Student: The target is a response regulator receiver, a CheY-like protein from Acaryochloris.

Target sequence: MKLLLVEDDLADIELTQNGVQRSQAAIDLDWVVDGQSALSYLLREGEYQQKSLPSMILLDLNLPGIHGLQVLETIKQNDAFRMIPVIIFTTSDADRDIQKAYELGANCFIQKPASLSQYISTITSISTYWTKIAKLPIKS

Starting minibinder: MIYFLIITDPKGNKMQVYIDSDDDELKVAIIDGDGNPVSFEVPKDAGKAEVEFEGRTYRVRILRVD

Tutor: The structures and effects discussed here come from a structural model, so they are plausible predictions that no measurement has verified.

Student: Would you expect S39E+K48P to destabilise the binder–target complex?

Tutor: Yes, it is likely destabilised. Binder K48 lies against target D9 and forms salt bridges with D9 and D12, though near the target's like-charged K112. Binder S39 has no lasting contact. The mutant cannot be placed reliably, perhaps because proline offers those aspartates no polar partner. The starting design remains the baseline, our best so far.

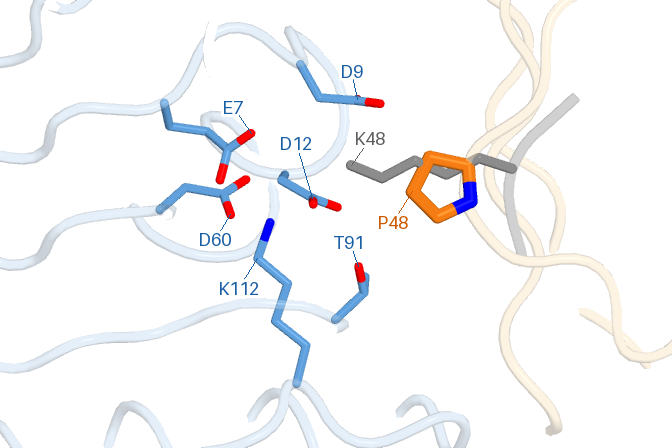
K48P beside target D9, D12 and K112, with the old side chain gray, the new one orange and target residues blue. Dashes in these pictures mark polar contacts in a single prediction; only those that persist from model to model count as bonds in the text.

Student: What is your best estimate of whether F4Y+L63H strengthens, weakens or preserves binding?

Tutor: It weakens it, by this estimate. Binder F4 touches target L116, while binder L63 nestles among target L15, A114, S115, L116 and Y119. The new pose is uncertain, but both mutations bring polar groups to a largely greasy patch, which may be costly.

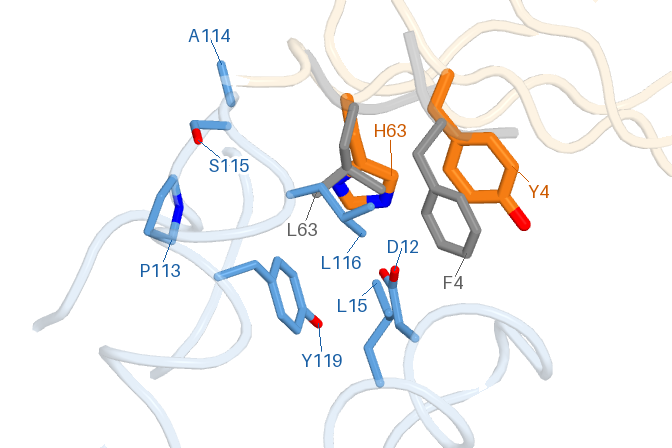
F4Y+L63H with target L15, L116 and Y119.

Student: Would swapping the baseline for R64Q+D66K improve our hit?

Tutor: No, it is a predicted setback. Binder R64 makes backbone-to-backbone hydrogen bonds with target A114 and L116, and binder D66 hydrogen-bonds to target S115 and S117. No dependable pose emerges. Glutamine could keep the backbone bonds, but lysine cannot accept hydrogen bonds from serines as aspartate can, so I suspect D66K.

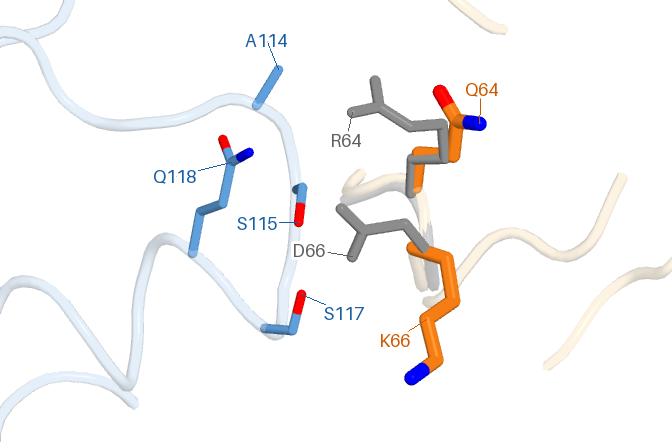
R64Q+D66K with target A114, S115 and S117.

Student: Would I31P+K48Y likely compromise the binder's hold?

Tutor: Unlikely; the hold is predicted to tighten. Binder Y48 gives up lysine's salt bridges but rests against target D9, D12 and T91 and hydrogen-bonds to D12. It plausibly gains by covering more surface and removing a positive charge near target K112. Binder position 31 has no persistent contact before or after, so its share is unknown. Both mutations enter the baseline.

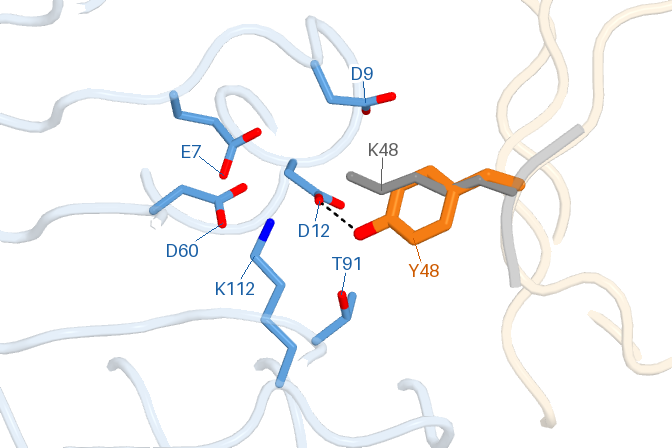
K48Y with target D9, D12, T91 and K112.

Student: Is predicted binding worse or better with R61L+D66E?

Tutor: Much worse, with no trustworthy pose. Binder R61 lies across target A11 and D12 and forms a salt bridge with D12, which leucine cannot do. Glutamate keeps the charge at binder position 66, but its extra length may misalign it with the target's serines.

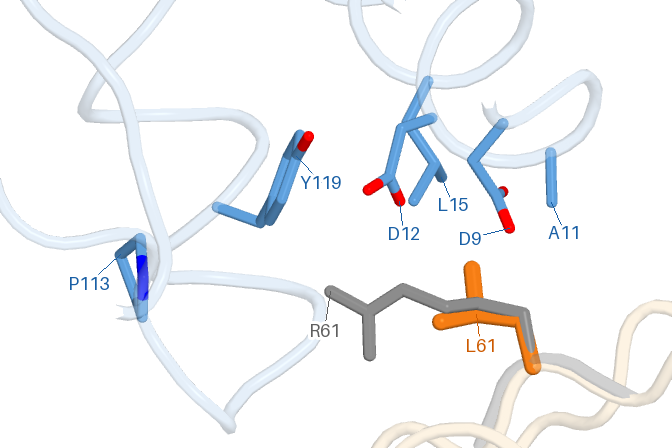
R61L, overlaid on the baseline pose, with target A11 and D12.

Student: Would you expect Y48F+R61V to destabilise the complex?

Tutor: Yes, probably severely. Phenylalanine lacks the hydroxyl that binder Y48 offers target D12, and valine lacks the charge of binder R61. The model finds no convincing arrangement, possibly because D12 would be covered by nonpolar groups after losing both partners.

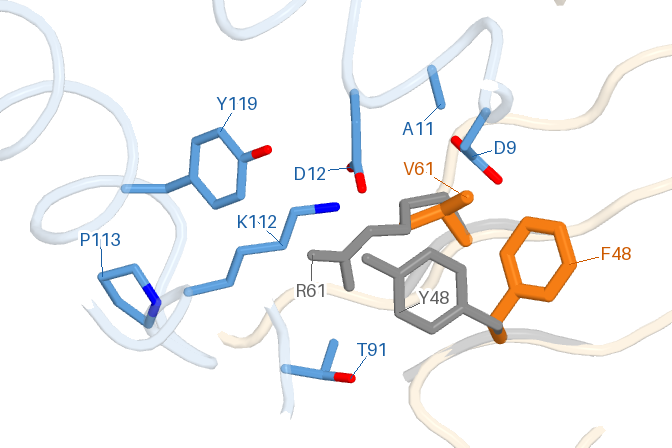
Y48F+R61V, overlaid on the baseline pose, with target D9, D12 and T91.

Student: By your best estimate, does K14F+L63A strengthen, weaken or preserve binding?

Tutor: It weakens it greatly, by this estimate. Binder K14 leans on target L10 and E14, with a salt bridge to the latter. Phenylalanine puts an uncharged ring there, while alanine removes most of binder L63 from beside target L15 and Y119. That hollow is a plausible cause, though the pose is too uncertain to tell.

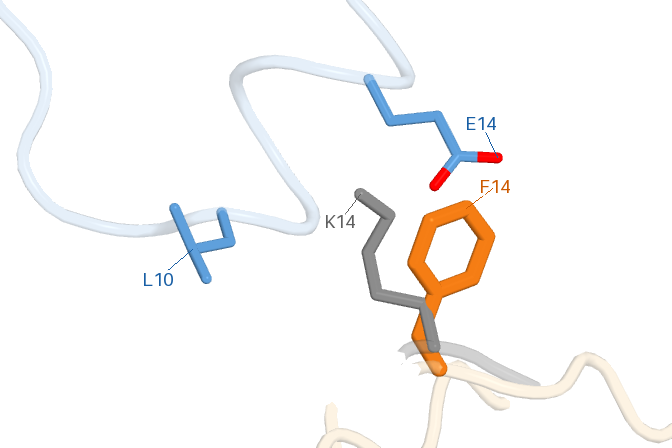
K14F, overlaid on the baseline pose, with target L10 and E14.

Student: Would K14Y+L63V make a better hit than the baseline?

Tutor: No, the prediction is a major setback, again without a clear pose. Valine is hydrophobic, but shorter than binder L63 and branched nearer the backbone, so it may not reach as deeply toward target Y119. A bulky ring at binder position 14 could also fit poorly against target L10 and E14.

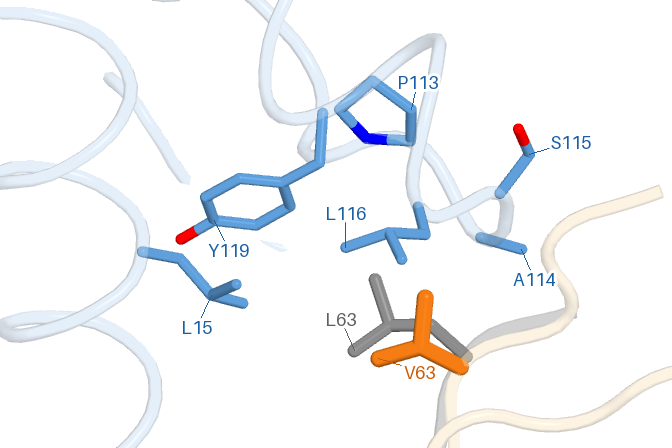
L63V, overlaid on the baseline pose, with target L15, L116 and Y119.

Student: Is R61N+R64D likely to compromise the hold on the target?

Tutor: Yes, likely badly, and the binder's placement is unresolved. Asparagine is polar but cannot reproduce the salt bridge from binder R61 to target D12. Aspartate is a poor strand former and might disturb the backbone pairing at binder position 64. Together they also make the binder more negative opposite an acidic surface.

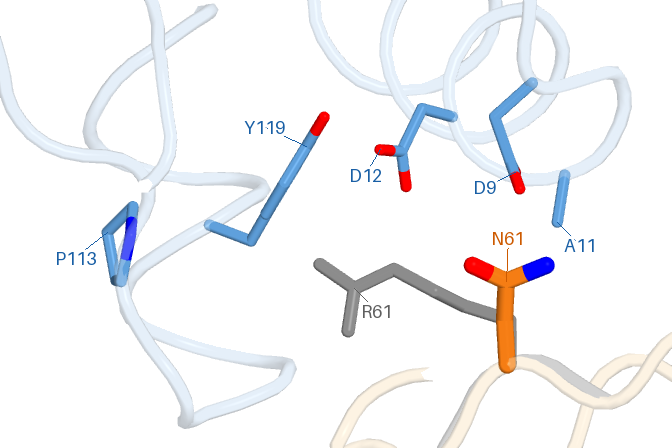
R61N, overlaid on the baseline pose, with target D9, A11 and D12.

Student: Should binding be worse or better with F4W+R61W?

Tutor: Far worse, the model predicts. Tryptophan enlarges the binder side chain facing target L116 and replaces the arginine paired with target D12. Crowding and lost charge pairing are both reasonable explanations, but there is no reliable structure to choose between them.

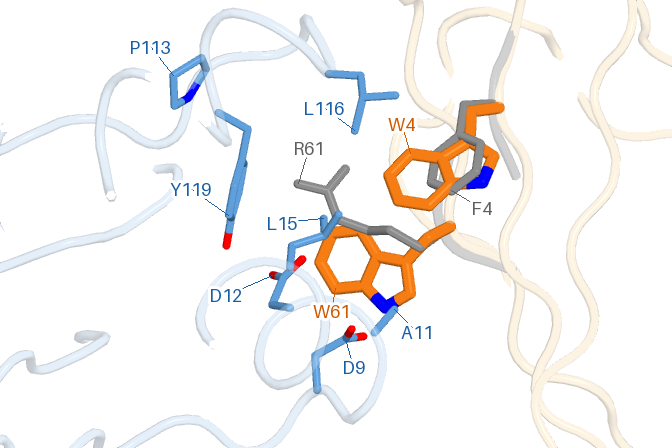
F4W+R61W, overlaid on the baseline pose, with target D12, L15 and L116.

Student: Do you expect F4H+R64L to destabilise the complex?

Tutor: Yes, likely by a wide margin, leaving the pose in doubt. Histidine is a more polar neighbour for target L116 than binder F4. Leucine could retain the backbone bonds of binder R64, but changes the side chain lying against target S115. Either mutation might contribute.

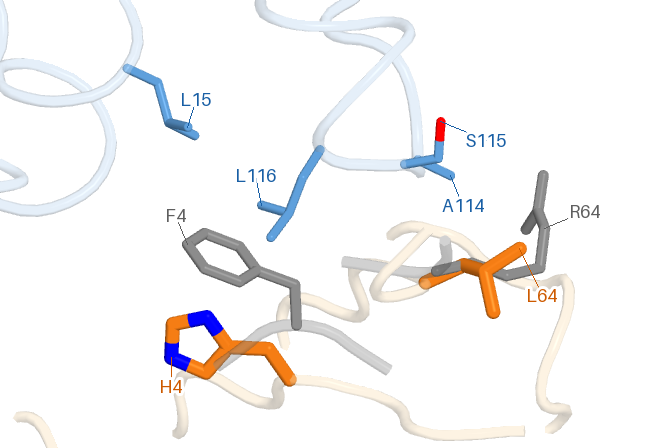
F4H+R64L with target A114, S115 and L116.

Student: What is your estimate for F4L+P31I: stronger, weaker or preserved binding?

Tutor: Much weaker, by this estimate, with no settled pose. The contacts explain little: leucine seems a reasonable partner for target L116, and binder P31 makes no sustained contact. Undoing that proline might affect the binder's own shape, or leucine may fit poorly at position 4.

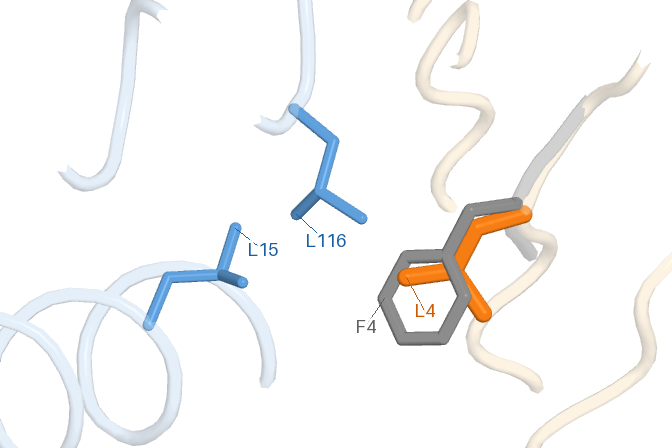
F4L, overlaid on the baseline pose, with target L15 and L116.

Student: Would replacing the baseline with R61H+R64Y improve our hit?

Tutor: No, I would expect a large step back. Histidine is shorter than binder R61 and mostly neutral, making it a doubtful partner for target D12. Tyrosine adds a ring where binder R64 meets target S115. Neither effect can be checked, since the model cannot position this design with confidence.

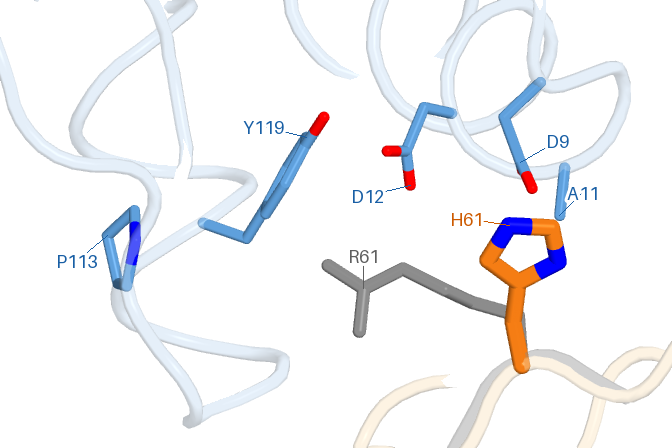
R61H, overlaid on the baseline pose, with target A11 and D12.

Student: Would Y18F+R61L likely loosen the binder's grip?

Tutor: Yes, it is predicted to loosen greatly, and no credible pose remains. Binder Y18 only grazes target L116, and phenylalanine removes just its hydroxyl. R61L now fares poorly alongside two different mutations, which points toward the lost salt bridge with target D12 without isolating it.

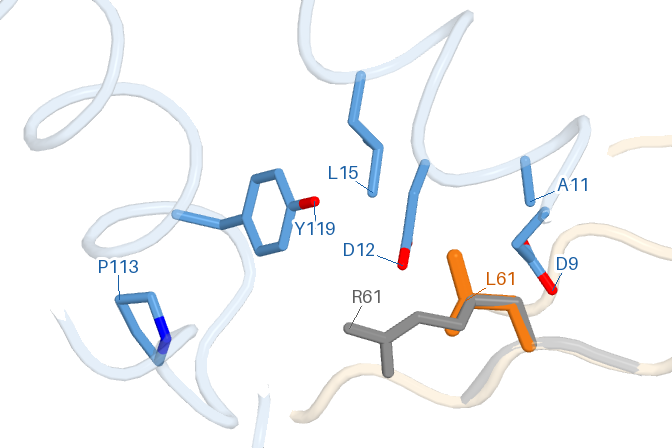
R61L, overlaid on the baseline pose, with target D9, A11 and D12.

Student: Is binding predicted to be worse or better with I6K+K14R?

Tutor: Worse, and the binder shifts. Binder I6 sits against target A11 and L15, whereas K6 forms salt bridges with target D9 and D12. Binder R14 pairs with target D8 instead of E14.

The move breaks the contacts of binder F4 with target L116, binder Q16 with target E14, and binder Y48 with target D9. Binder V65 now meets L116, and binder R61 reaches target T91 but approaches the positive K112. The new salt bridges apparently fail to repay the lost packing.

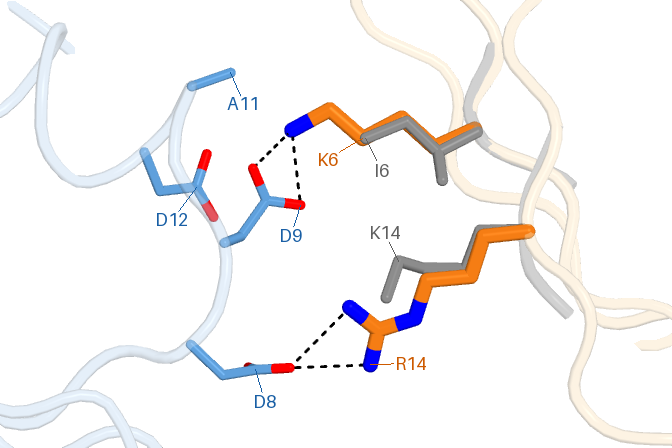
I6K+K14R with target D8, D9, A11 and D12, the earlier binder overlaid on the new pose.

Student: Would you expect G12A+D66Q to make the complex less stable?

Tutor: Yes, probably far less stable, with no well-defined pose. Binder G12 just brushes target L10, but glycine permits backbone shapes that alanine may strain. Glutamine is longer than binder D66 and uncharged, so it may bond less well to target S115 and S117.

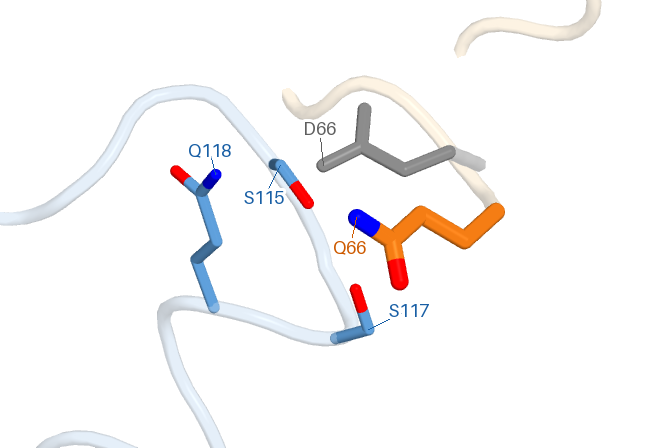
D66Q with target S115, S117 and Q118.

Student: Would you estimate that F4I+K14L strengthens, weakens or preserves binding?

Tutor: It strengthens it greatly, by this estimate. Binder I4 keeps the contact with target L116, and binder L14 still lies against target L10 and E14. The salt bridge to E14 disappears, as does the hydrogen bond from binder Q16, so neither seems essential.

Leucine may suit target L10 better than lysine does, and isoleucine favors strands, but the contacts alone do not explain so large a gain or say which mutation supplies it. Both join the baseline.

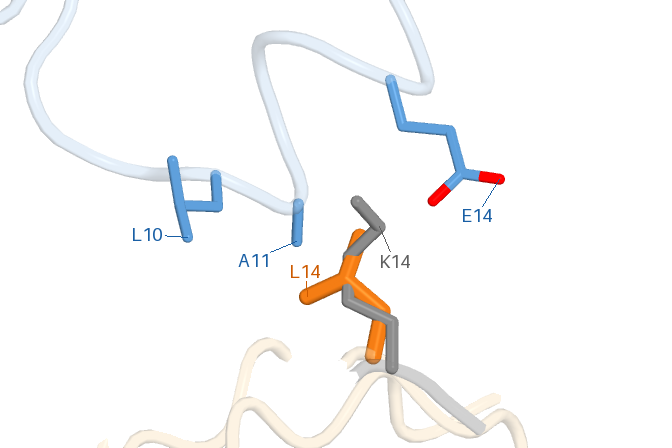
K14L with target L10, A11 and E14.

Student: Would trading the baseline for L63A+R64F improve our hit?

Tutor: No, it is a large predicted setback. Binder A63 touches only target L116, losing leucine's contacts with L15, A114, S115 and Y119. Binder F64 keeps the backbone hydrogen bonds to target A114 and L116 and rests on A114 and S115. With that pairing intact, the emptied space at position 63 is the likelier cause.

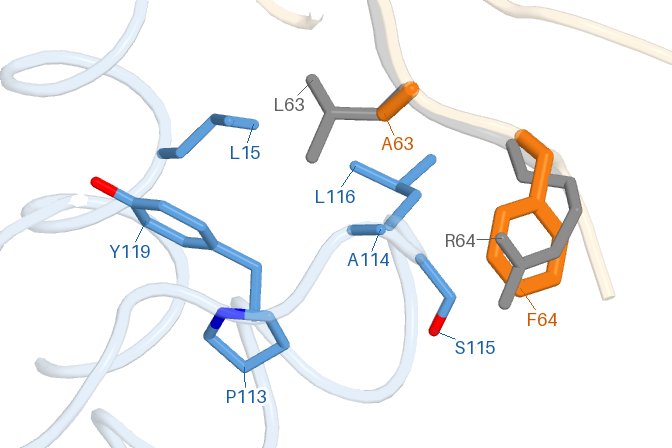
L63A+R64F with target L15, A114, S115, L116 and Y119.

Student: Which design comes out best overall?

Tutor: The one carrying F4I+K14L+I31P+K48Y, which is predicted to bind far better than the start and has a confidently modelled interface.

Final sequence: MIYILIITDPKGNLMQVYIDSDDDELKVAIPDGDGNPVSFEVPKDAGYAEVEFEGRTYRVRILRVD

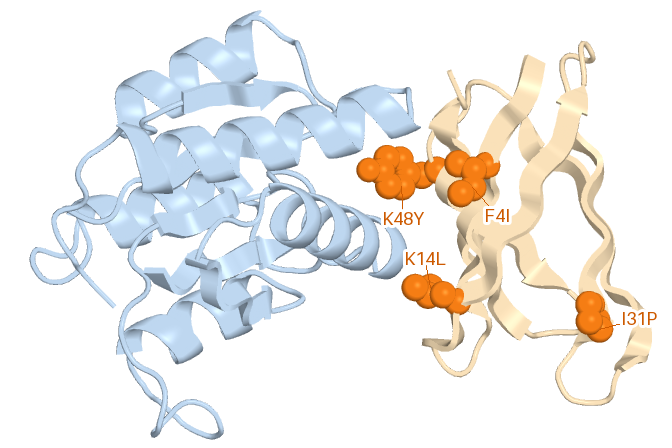
The final complex, with the target pale blue, the binder pale orange and side chains that differ from the start as orange spheres.

Student: What does this target want from a binder?

Tutor: The predictions favor medium-sized aliphatic side chains on its hydrophobic surface: binder L63 among target L15, L116 and Y119, binder I4 against target L116, binder I6 against target A11 and L15, and binder L14 against target L10.

At the acidic patch they favor well-placed polar partners. Binder R61 forms a salt bridge with target D12, and binder Y48 hydrogen-bonds to target D12 and K112 in the final model. Binder R59, never varied, pairs with target D8 and D9. Along the strand edge, the backbone of binder R64 bonds to target A114 and L116, while the short, acidic binder D66 engages target S115 and S117.

The predictions discourage shrinking L63, replacing R61 or D66, introducing polar groups at binder positions 4, 6 or 63, and trading hydrophobic packing for extra salt bridges. They also lean toward keeping R64 and P31, for less clear reasons. Because every design changes two residues, each preference for a single position remains an inference.